# A nanobody against a DNA polymerase ligase N-terminal domain

This site asks a binder to handle several kinds of chemistry at once. Its strands offer mostly nonpolar side chains, while the surrounding loops carry prolines, arginines and an acidic stretch rich in hydrogen-bonding groups. A binder has to cover the greasy part and still find partners for the polar groups it takes away from water.

The target is a DNA polymerase ligase N-terminal domain-containing protein from Dactylosporangium, possibly just one domain of it. All structures here are models, and every statement about binding rests on a computed assessment of the interface, with nothing measured.

Target sequence: MDDQGRATFVLHEHAKPRHHFDLRLEEDGVLRSWAVPRGLPDDPRHNRLAVAVPDHDLEHLTYTDADKSIADIGWWQEVDRNDKRIVFTLHGRGAPRTYALIRTDSDWLLHLMKA

Starting nanobody: QVQLVETGGGLVQAGGSLRLSCAASGNTFEDYNFGWFRQAPGKQRELVAAIVFLGITKYADSVKGRFTISRDNTKGSVYLQMNSLKPEDTAVYYCAAAEYDRSIDGERYWGRGTQVTVSS

Backbone model:
């Protein structure tokens, strides 16, 4: 939780083993995490792959090293959820954006919602 | 553009083990997610195991606890360790690769396959 009791998020940027991003959403005392190889989508017509990865401890929220940096950070809120989809708004460094994580057979897709 | 060559197939008794290898060439190995698929006669090709560029693994329910997928980025190879083999594991096993930003269920490159036969 941030200092106002809001659920936090971070978008980590990682150089290794191949350049990619990790989206992490605080929920139930952990960071629910997806690798998003190309980062957050910038076009509602073009979804991006999201790969579910193990949860992280909350201390990881601000973790950085020589190969890992913070591309965005702030708080998030759930808009809608079912067993195949999580719709959420990220309140980061820029204007808020609403996304959907959509479950597929093997992975997830990350979709930018229209405003 | 990535070329995939499977080895290690053969005949094995039920309860036995085999290790399949997939040598990947032609492109940077770290740019790919890999999977092992199998196809038994008269059945559709099915995903057995997948390993993403980050090393996260996924398995079909029918092989969990018996099969292990791994990758060696230094050698440019993907492996499938198959333990406690059953006759129903008999199939042609295929190595598959997808660009690291694509799902292994989507657009893929395929190897030519290697036969695994498990006798009772």
């Amino acid at each position: 939780m941030d200092d106002q009791g809001r659920a936090t998020f971070v978008l980590h940027e990682h150089a290794k083993p191949r350049h990619h991003f990790d989206l992490r959403l605080e929920e139930d005392g952990v960071l629910r995490s997806w690798a998003v190889p190309r980062g957050l989508p910038d076009d509602p017509r073009h979804n991006r792959l999201a790969v579910a990865v193990p949860d992280h401890d909350l201390e990881h929220l601000t973790y950085t090293d020589a190969d890992k940096s913070i591309a965005d950070i702030g708080w998030w809120q759930e808009v809608d959820r079912n067993d195949k989809r999580i719709v959420f708004t990220l309140h980061g460094r820029g204007a808020p954006r609403t996304y959907a994580l959509i479950r597929t057979d093997s992975d997830w897709l990350l979709h930018l919602m229209k405003a | 553009q990535v070329q995939l060559v499977e080895t290690g197939g053969g005949l094995v008794q039920a309860g036995g083990s085999l290790r399949l290898s997939c040598a990947a060439s032609g492109n940077t190995f770290e740019d790919y997610n890999f999977g092992w698929f199998r196809q038994a006669p008269g059945k559709q090709r099915e995903l057995v195991a997948a390993i993403v560029f980050l090393g996260i693994t996924k398995y079909a329910d029918s092989v969990k606890g018996r099969f292990t997928i791994s990758r060696d980025n230094t050698k440019g190879s993907v492996y499938l360790q198959m333990n406690s083999l059953k006759p129903e594991d008999t199939a042609v096993y295929y190595c598959a690769a997808a660009e690291y930003d694509r799902s292994i269920d989507g657009e893929r490159y395929w190897g030519r396959g290697t036969q695994v036969t498990v006798s009772s």

Numbering runs sequentially along each chain, with no antibody scheme applied. Changes are always in the nanobody, and each mutant is made from and compared with the template, the best design so far.

## CDR3 and the charged loops

Arg102→Glu raises predicted affinity, and this mutant becomes the template. Either side chain, here in CDR3, only grazes target Leu49. Elsewhere, the backbone of binder Ile104 gains a hydrogen bond to target Asp107, while binder Lys58 loses its salt bridge to that aspartate. The charge reversal may act indirectly, since the residue's own contacts do not explain the gain.

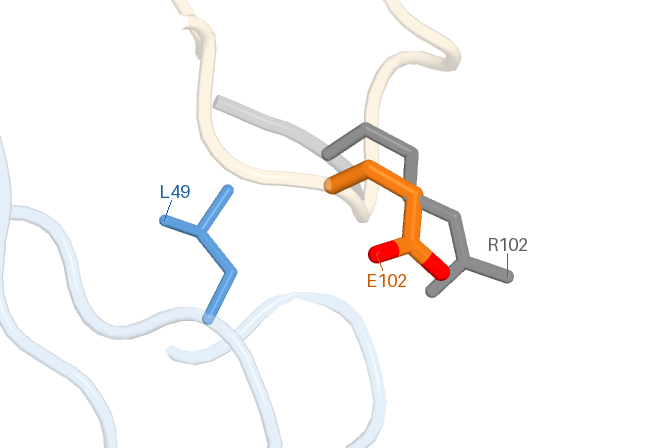
Arg102→Glu beside target Leu49, with the old side chain gray, the new one orange and target residues blue. Only one of the repeated predictions is pictured each time, with dashes for its possible hydrogen bonds; the text goes by what most predictions agree on, which may be fewer bonds.

Asp105→Ile is predicted to weaken binding sharply. The binder's aspartate hydrogen-bonds to target Thr104 and Ser106 and to the backbone of that loop, despite lying near the like charges of target Asp105 and Asp107. Isoleucine merely rests against target Thr104, and binder Ser103 and Ile104 lose their bonds to target Asp107. A branched hydrocarbon seems a poor fit for this polar spot.

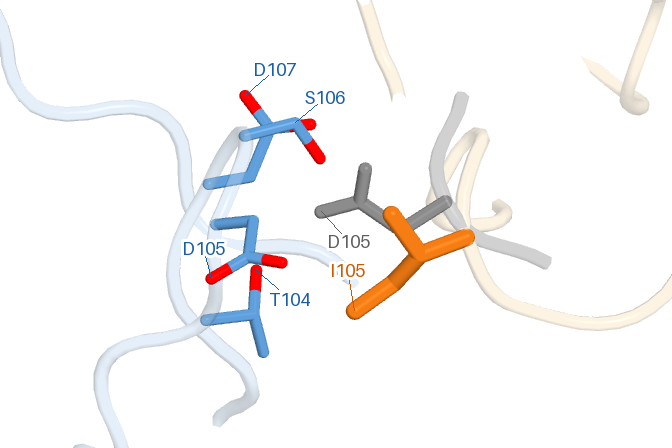
Asp105→Ile with target Thr104, Asp105, Ser106 and Asp107.

With Asp101→Ser, predicted affinity is much lower. The salt bridge to target Arg38 becomes a neutral hydrogen bond, and the backbone of binder Ile104 lets go of target Asp107. Binder Glu99 picks up a salt bridge to Arg38, but that apparently cannot replace a carboxylate at position 101.

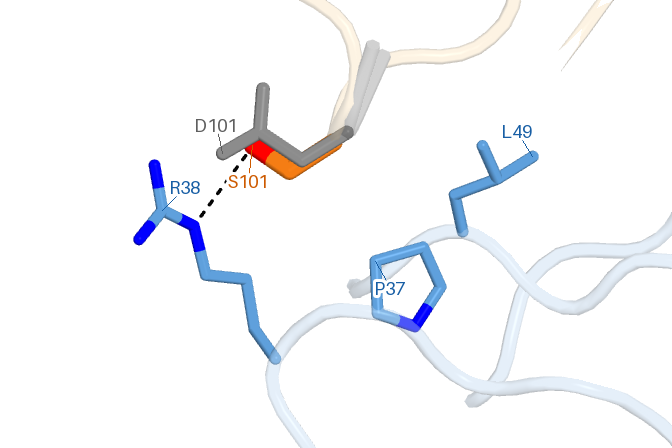
Asp101→Ser with target Pro37, Arg38 and Leu49.

## CDR1 and target Arg18

Together, Asp31→Gln and Glu102→Leu bring a large fall in predicted affinity. In the template, Asp31 of CDR1 forms a salt bridge with target Arg18, and binder Glu102 brushes target Leu49. The mutant has lost both negative charges and cannot be placed reliably on the target, so its contacts cannot be read.

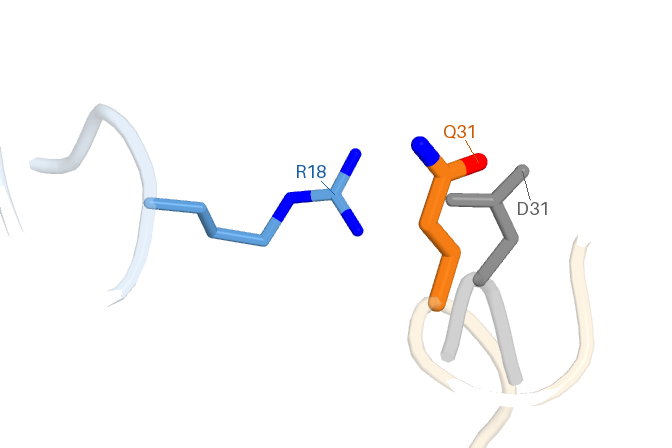
Asp31→Gln near target Arg18, with the mutant laid onto the earlier design's pose.

Asp31→Gln alone is also predicted to weaken binding, though less severely. The neutral amide makes no lasting contact where the carboxylate paired with target Arg18, so the salt bridge appears worth having. The milder loss also suggests that Glu102→Leu added to the damage in the double mutant.

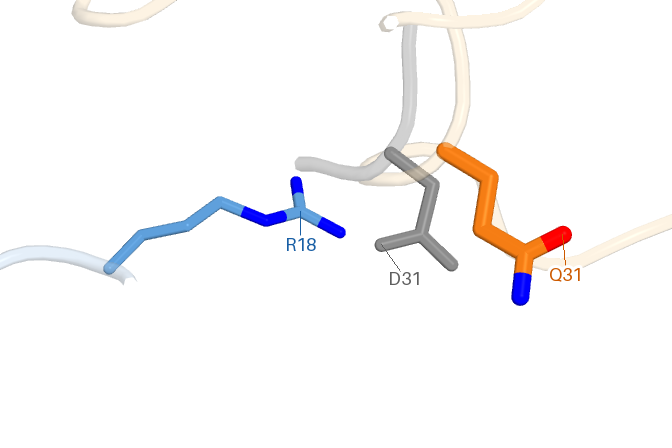
Asp31→Gln beside target Arg18.

## Facing the acidic loop

Asp105→Ser is predicted to strengthen binding and is carried forward. Serine retains a hydrogen bond to target Ser106 but gives up the aspartate's other contacts, and the backbone bond from binder Ile104 to target Asp107 goes too. The likely compensation is electrostatic: a small, neutral hydroxyl still suits the loop without being repelled by target Asp105 and Asp107.

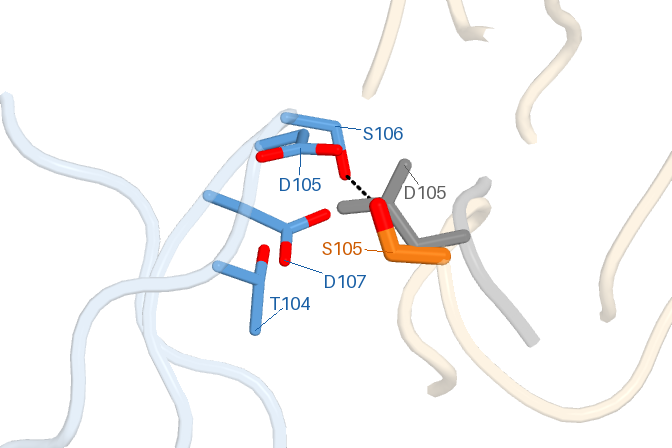
Asp105→Ser with target Thr104, Asp105, Ser106 and Asp107.

Predicted affinity drops steeply with Ser105→His. Histidine hydrogen-bonds to target Ser106 just as serine does, so the contacts offer no explanation. Taken with the isoleucine result, this suggests that the position needs a compact side chain.

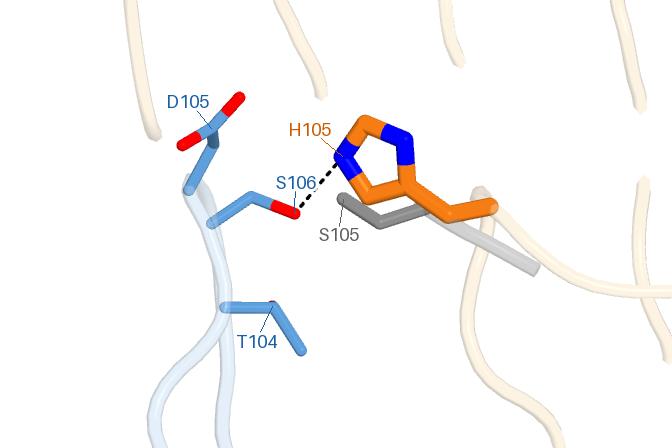
Ser105→His with target Thr104, Asp105 and Ser106.

## CDR2 and its neighbors

Val52→Arg leaves predicted affinity far lower. Like valine, the arginine lies against target Val51, and it adds a salt bridge to target Asp107 and a hydrogen bond to the backbone of target Ser106. Binder Lys58 and Ser103 also gain bonds to that loop. However, the backbone of binder Glu30 releases target Arg18, binder Phe53 leaves target Ala35, and framework Leu47 leaves target Asp105. The long side chain probably shifts the nanobody, buying polar contacts at the expense of overall fit.

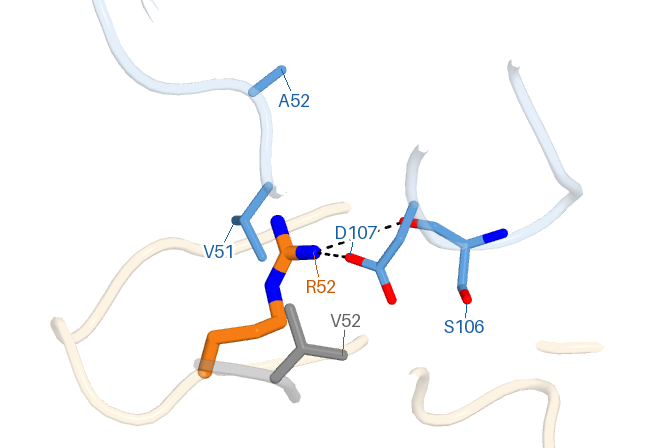
Val52→Arg with target Val51, Ala52, Ser106 and Asp107.

Combining Asn33→Phe with Leu54→Gln is predicted to weaken binding greatly. Asn33 in CDR1 hardly reaches target Leu49, whereas Leu54 in CDR2 sits against target Pro17. No dependable binding geometry emerges for the mutant. The new ring could crowd the interface, or the amide could be a poor partner for proline, and the two effects cannot be separated.

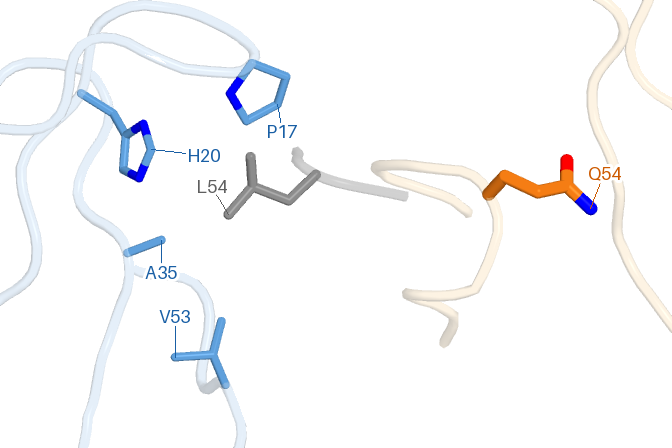
Leu54→Gln near target Pro17, His20, Ala35 and Val53, with the mutant laid onto the earlier design's pose.

## CDR3 and the surface around target Asp107

Glu99→Asp with Ser105→Gln gives much lower predicted affinity. Neither acid at position 99 holds a steady target contact, and glutamine only skims target Asp105 and Ser106, losing the serine's hydrogen bond. Binder Tyr100 gains a bond to the backbone of target His19, but the same Glu30, Leu47 and Phe53 contacts disappear as with Val52→Arg. This fits a size limit at binder position 105, though the pair does not isolate it.

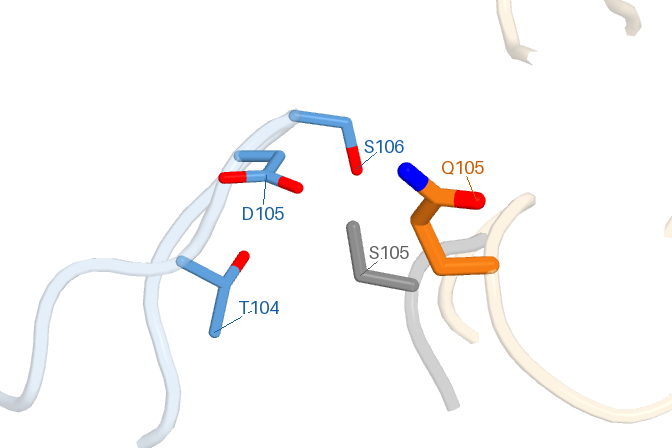
Ser105→Gln with target Thr104, Asp105 and Ser106.

Ser103→Leu causes a major loss in predicted affinity. The binder's serine hydrogen-bonds to target Asp107, and with leucine the model finds no convincing pose. Leucine has no donor to offer the carboxylate and needs more room, and either could account for the result.

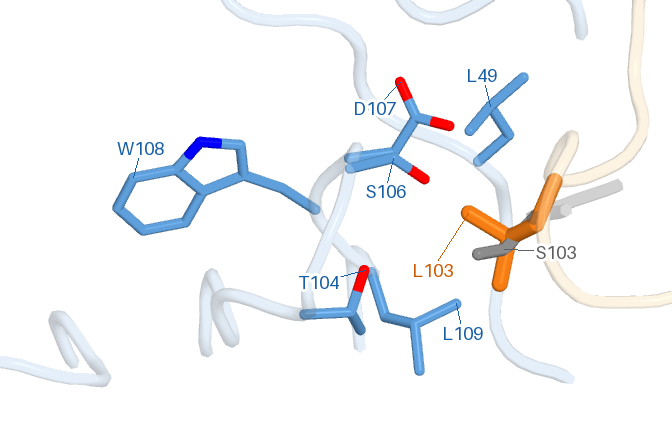
Ser103→Leu with target Leu49, Thr104, Ser106, Asp107, Trp108 and Leu109.

For Asp31→Glu plus Ser103→Pro, predicted affinity is again far below the template's. Glutamate preserves the salt bridge to target Arg18. Proline trades the hydrogen bond to target Asp107 for contact with target Leu109, and binder Leu47 comes away from target Asp105. Proline, which also constrains the backbone, is the likelier culprit, but both changes are present.

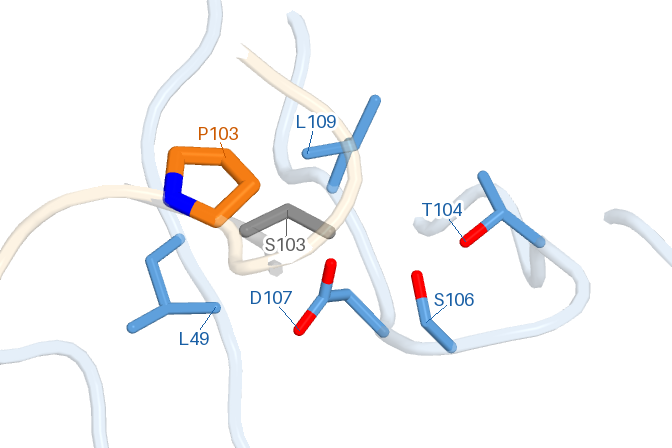
Ser103→Pro with target Leu49, Thr104, Ser106, Asp107 and Leu109.

## The proline contacts and CDR3

Leu54→Tyr and Ser103→Ala together are predicted to weaken binding severely. A larger ring replaces the leucine on target Pro17, and the hydroxyl that bonds to target Asp107 is removed. The mutant's placement is too uncertain to interpret. Since alanine is small, bulk at binder position 103 is an unlikely cause here, leaving the missing hydroxyl, the tyrosine or both.

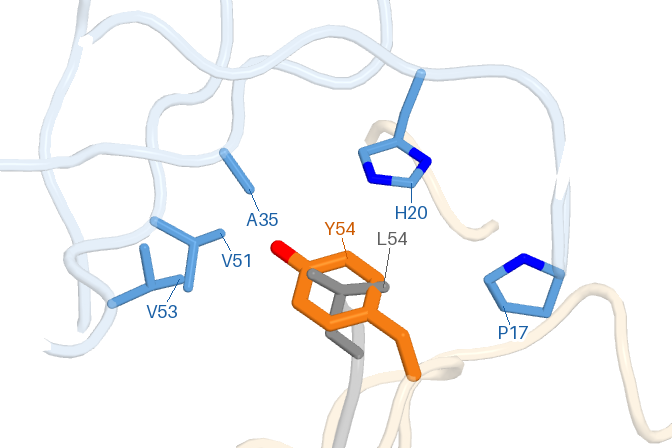
Leu54→Tyr with target Pro17, His20, Ala35, Val51 and Val53.

Predicted affinity falls a long way when Tyr100→Glu is paired with Glu102→Met. The template's tyrosine lies against target Arg18 and Pro37, while its Glu102 is barely in reach of target Leu49. No trustworthy pose results. Glutamate might seem a natural partner for arginine, but it lacks a flat face to cover these residues. The methionine may contribute as well.

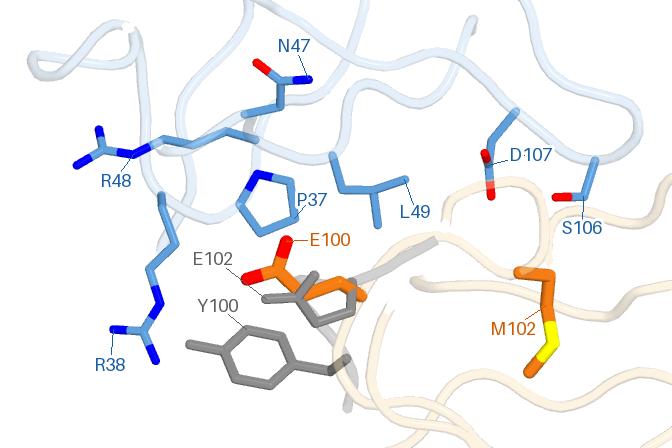
Tyr100→Glu and Glu102→Met near target Pro37, Arg38, Leu49 and Asp107, with the mutant laid onto the earlier design's pose.

Glu99→Asp with Ile104→Leu yields higher predicted affinity, and both changes enter the template. Position 99 still has no steady contact. Where isoleucine only brushed target Ser106 and Asp107, leucine settles against Ser106 and its backbone hydrogen-bonds to Asp107. Binder Ser105 swaps its bond to target Ser106 for packing against target Thr104. Moving the branch away from the backbone plausibly lets CDR3 sit closer, although the credit belongs to the pair.

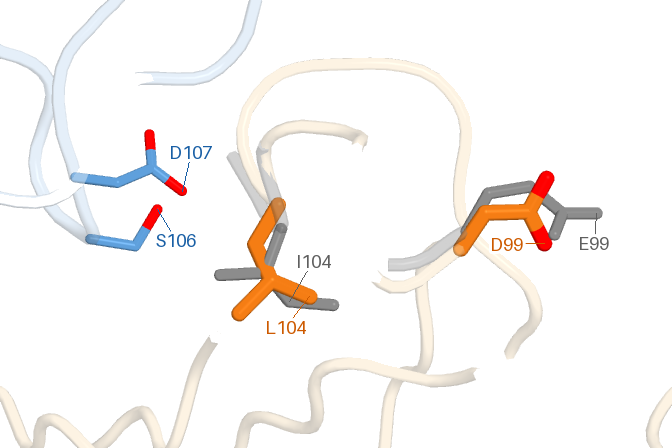
Ile104→Leu and Glu99→Asp, with target Ser106 and Asp107.

The double change Asp101→Gly and Leu104→Gly lowers predicted affinity drastically. In this template, binder Asp101 nestles against target Pro37 and Arg38, and binder Leu104 engages target Ser106 and Asp107. The mutant has no well-defined placement. Glycines remove both side chains and probably make CDR3 more flexible, so that ordering it would cost more.

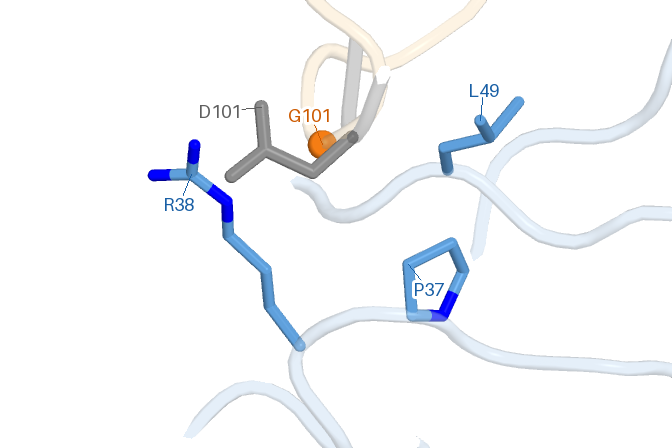
Asp101→Gly with target Pro37, Arg38 and Leu49.

Ser103→Arg is predicted to bind far more weakly. Arginine spreads over target Leu49, Asp107 and Leu109, but forms no salt bridge to replace the serine's hydrogen bond to Asp107. Binder Lys58 and Tyr100 gain bonds to the target backbone, and Lys58 escapes the like charge of target Arg103, yet binder Leu47 and Leu104 lose packing on the acidic loop. Every substitution at binder position 103 removes the hydroxyl, which points to that group as what matters.

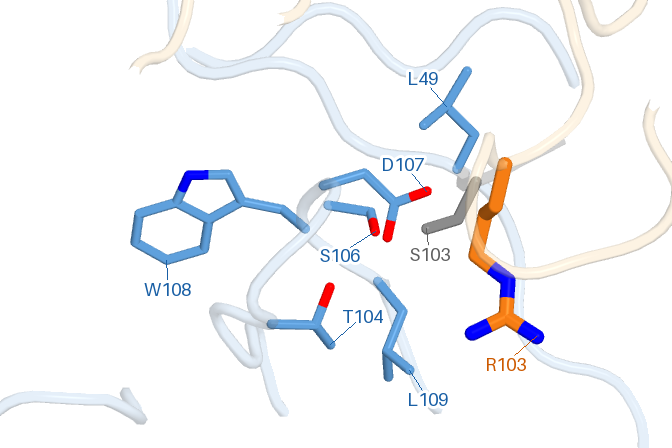
Ser103→Arg with target Leu49, Thr104, Ser106, Asp107, Trp108 and Leu109.

## CDR2 over target His20 and Pro37

Phe53→Tyr with Glu102→Ile produces a large drop in predicted affinity. The phenylalanine in CDR2 lies among target Arg18, His20, Ala35 and Pro37, and tyrosine keeps only His20 and Pro37. Binder Lys58 also leaves target Ser106. Isoleucine, like glutamate, scarcely meets target Leu49. The added hydroxyl may displace the ring, but the lost negative charge could matter too.

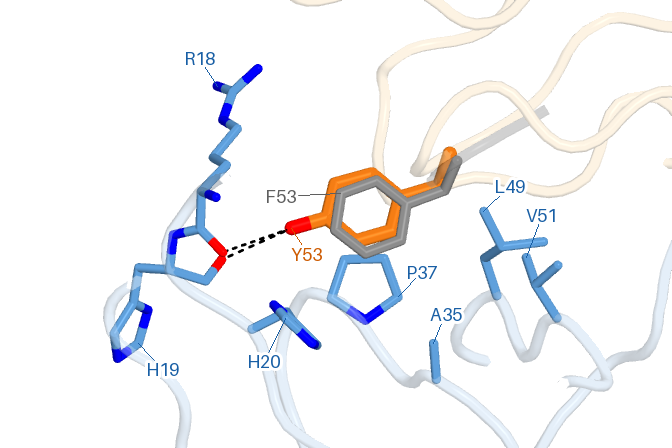
Phe53→Tyr with target Arg18, His19, His20, Ala35, Pro37, Leu49 and Val51.

On its own, Phe53→Ser is predicted to weaken binding substantially. Serine makes only glancing contact with target Arg18 and none of the ring's other contacts. Binder Leu54 gains packing on target His20, apparently without making up the difference. The shape and nonpolar surface of phenylalanine seem central to the fit.

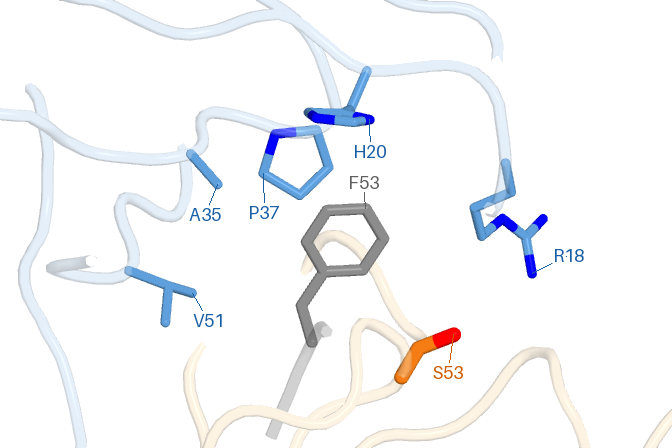
Phe53→Ser with target Arg18, His20, Ala35, Pro37 and Val51.

## What the target asks of a binder

The best design carries Glu99→Asp, Arg102→Glu, Ile104→Leu and Asp105→Ser, all in CDR3. Its predicted affinity is much higher than the starting nanobody's, and its interface is modelled with confidence.

Final nanobody: QVQLVETGGGLVQAGGSLRLSCAASGNTFEDYNFGWFRQAPGKQRELVAAIVFLGITKYADSVKGRFTISRDNTKGSVYLQMNSLKPEDTAVYYCAAADYDESLSGERYWGRGTQVTVSS

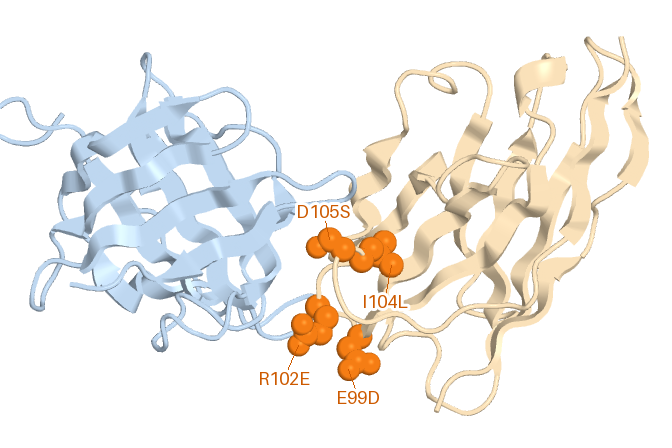
The whole final complex, with the target pale blue, the binder pale orange and side chains that differ from the start shown as orange spheres.

The predictions favor a nonpolar CDR2, with Phe53 against target His20, Ala35 and Pro37, and a compact Val52 on target Val51. Binder Leu54 and Ile56 extend this surface to target Pro17 and Val53, though neither was tested alone.

Toward the target's arginines, they favor acids: binder Asp31 pairs with Arg18, and binder Asp101 lies against Arg38, albeit without a salt bridge in the final model. Binder Tyr100 also covers Arg18. At binder position 102, glutamate is preferred to arginine despite making little contact.

Along the target's acidic loop, they favor small, neutral, polar side chains: binder Ser103 to hydrogen-bond to Asp107, and binder Ser105 to fit beside Thor104's position in the loop, that is, against target Thr104. Between them, Leu104, introduced together with Asp99, packs on target Ser106 and bonds to target Asp107 through its backbone.

On these predictions, a binder should avoid bulk or negative charge at position 105, loss of the hydroxyl at 103 or the ring at 53, and neutralizing the acids at 31 and 101. It should also avoid arginine at 52 or 103, where new contacts come at the cost of existing packing and predicted affinity falls.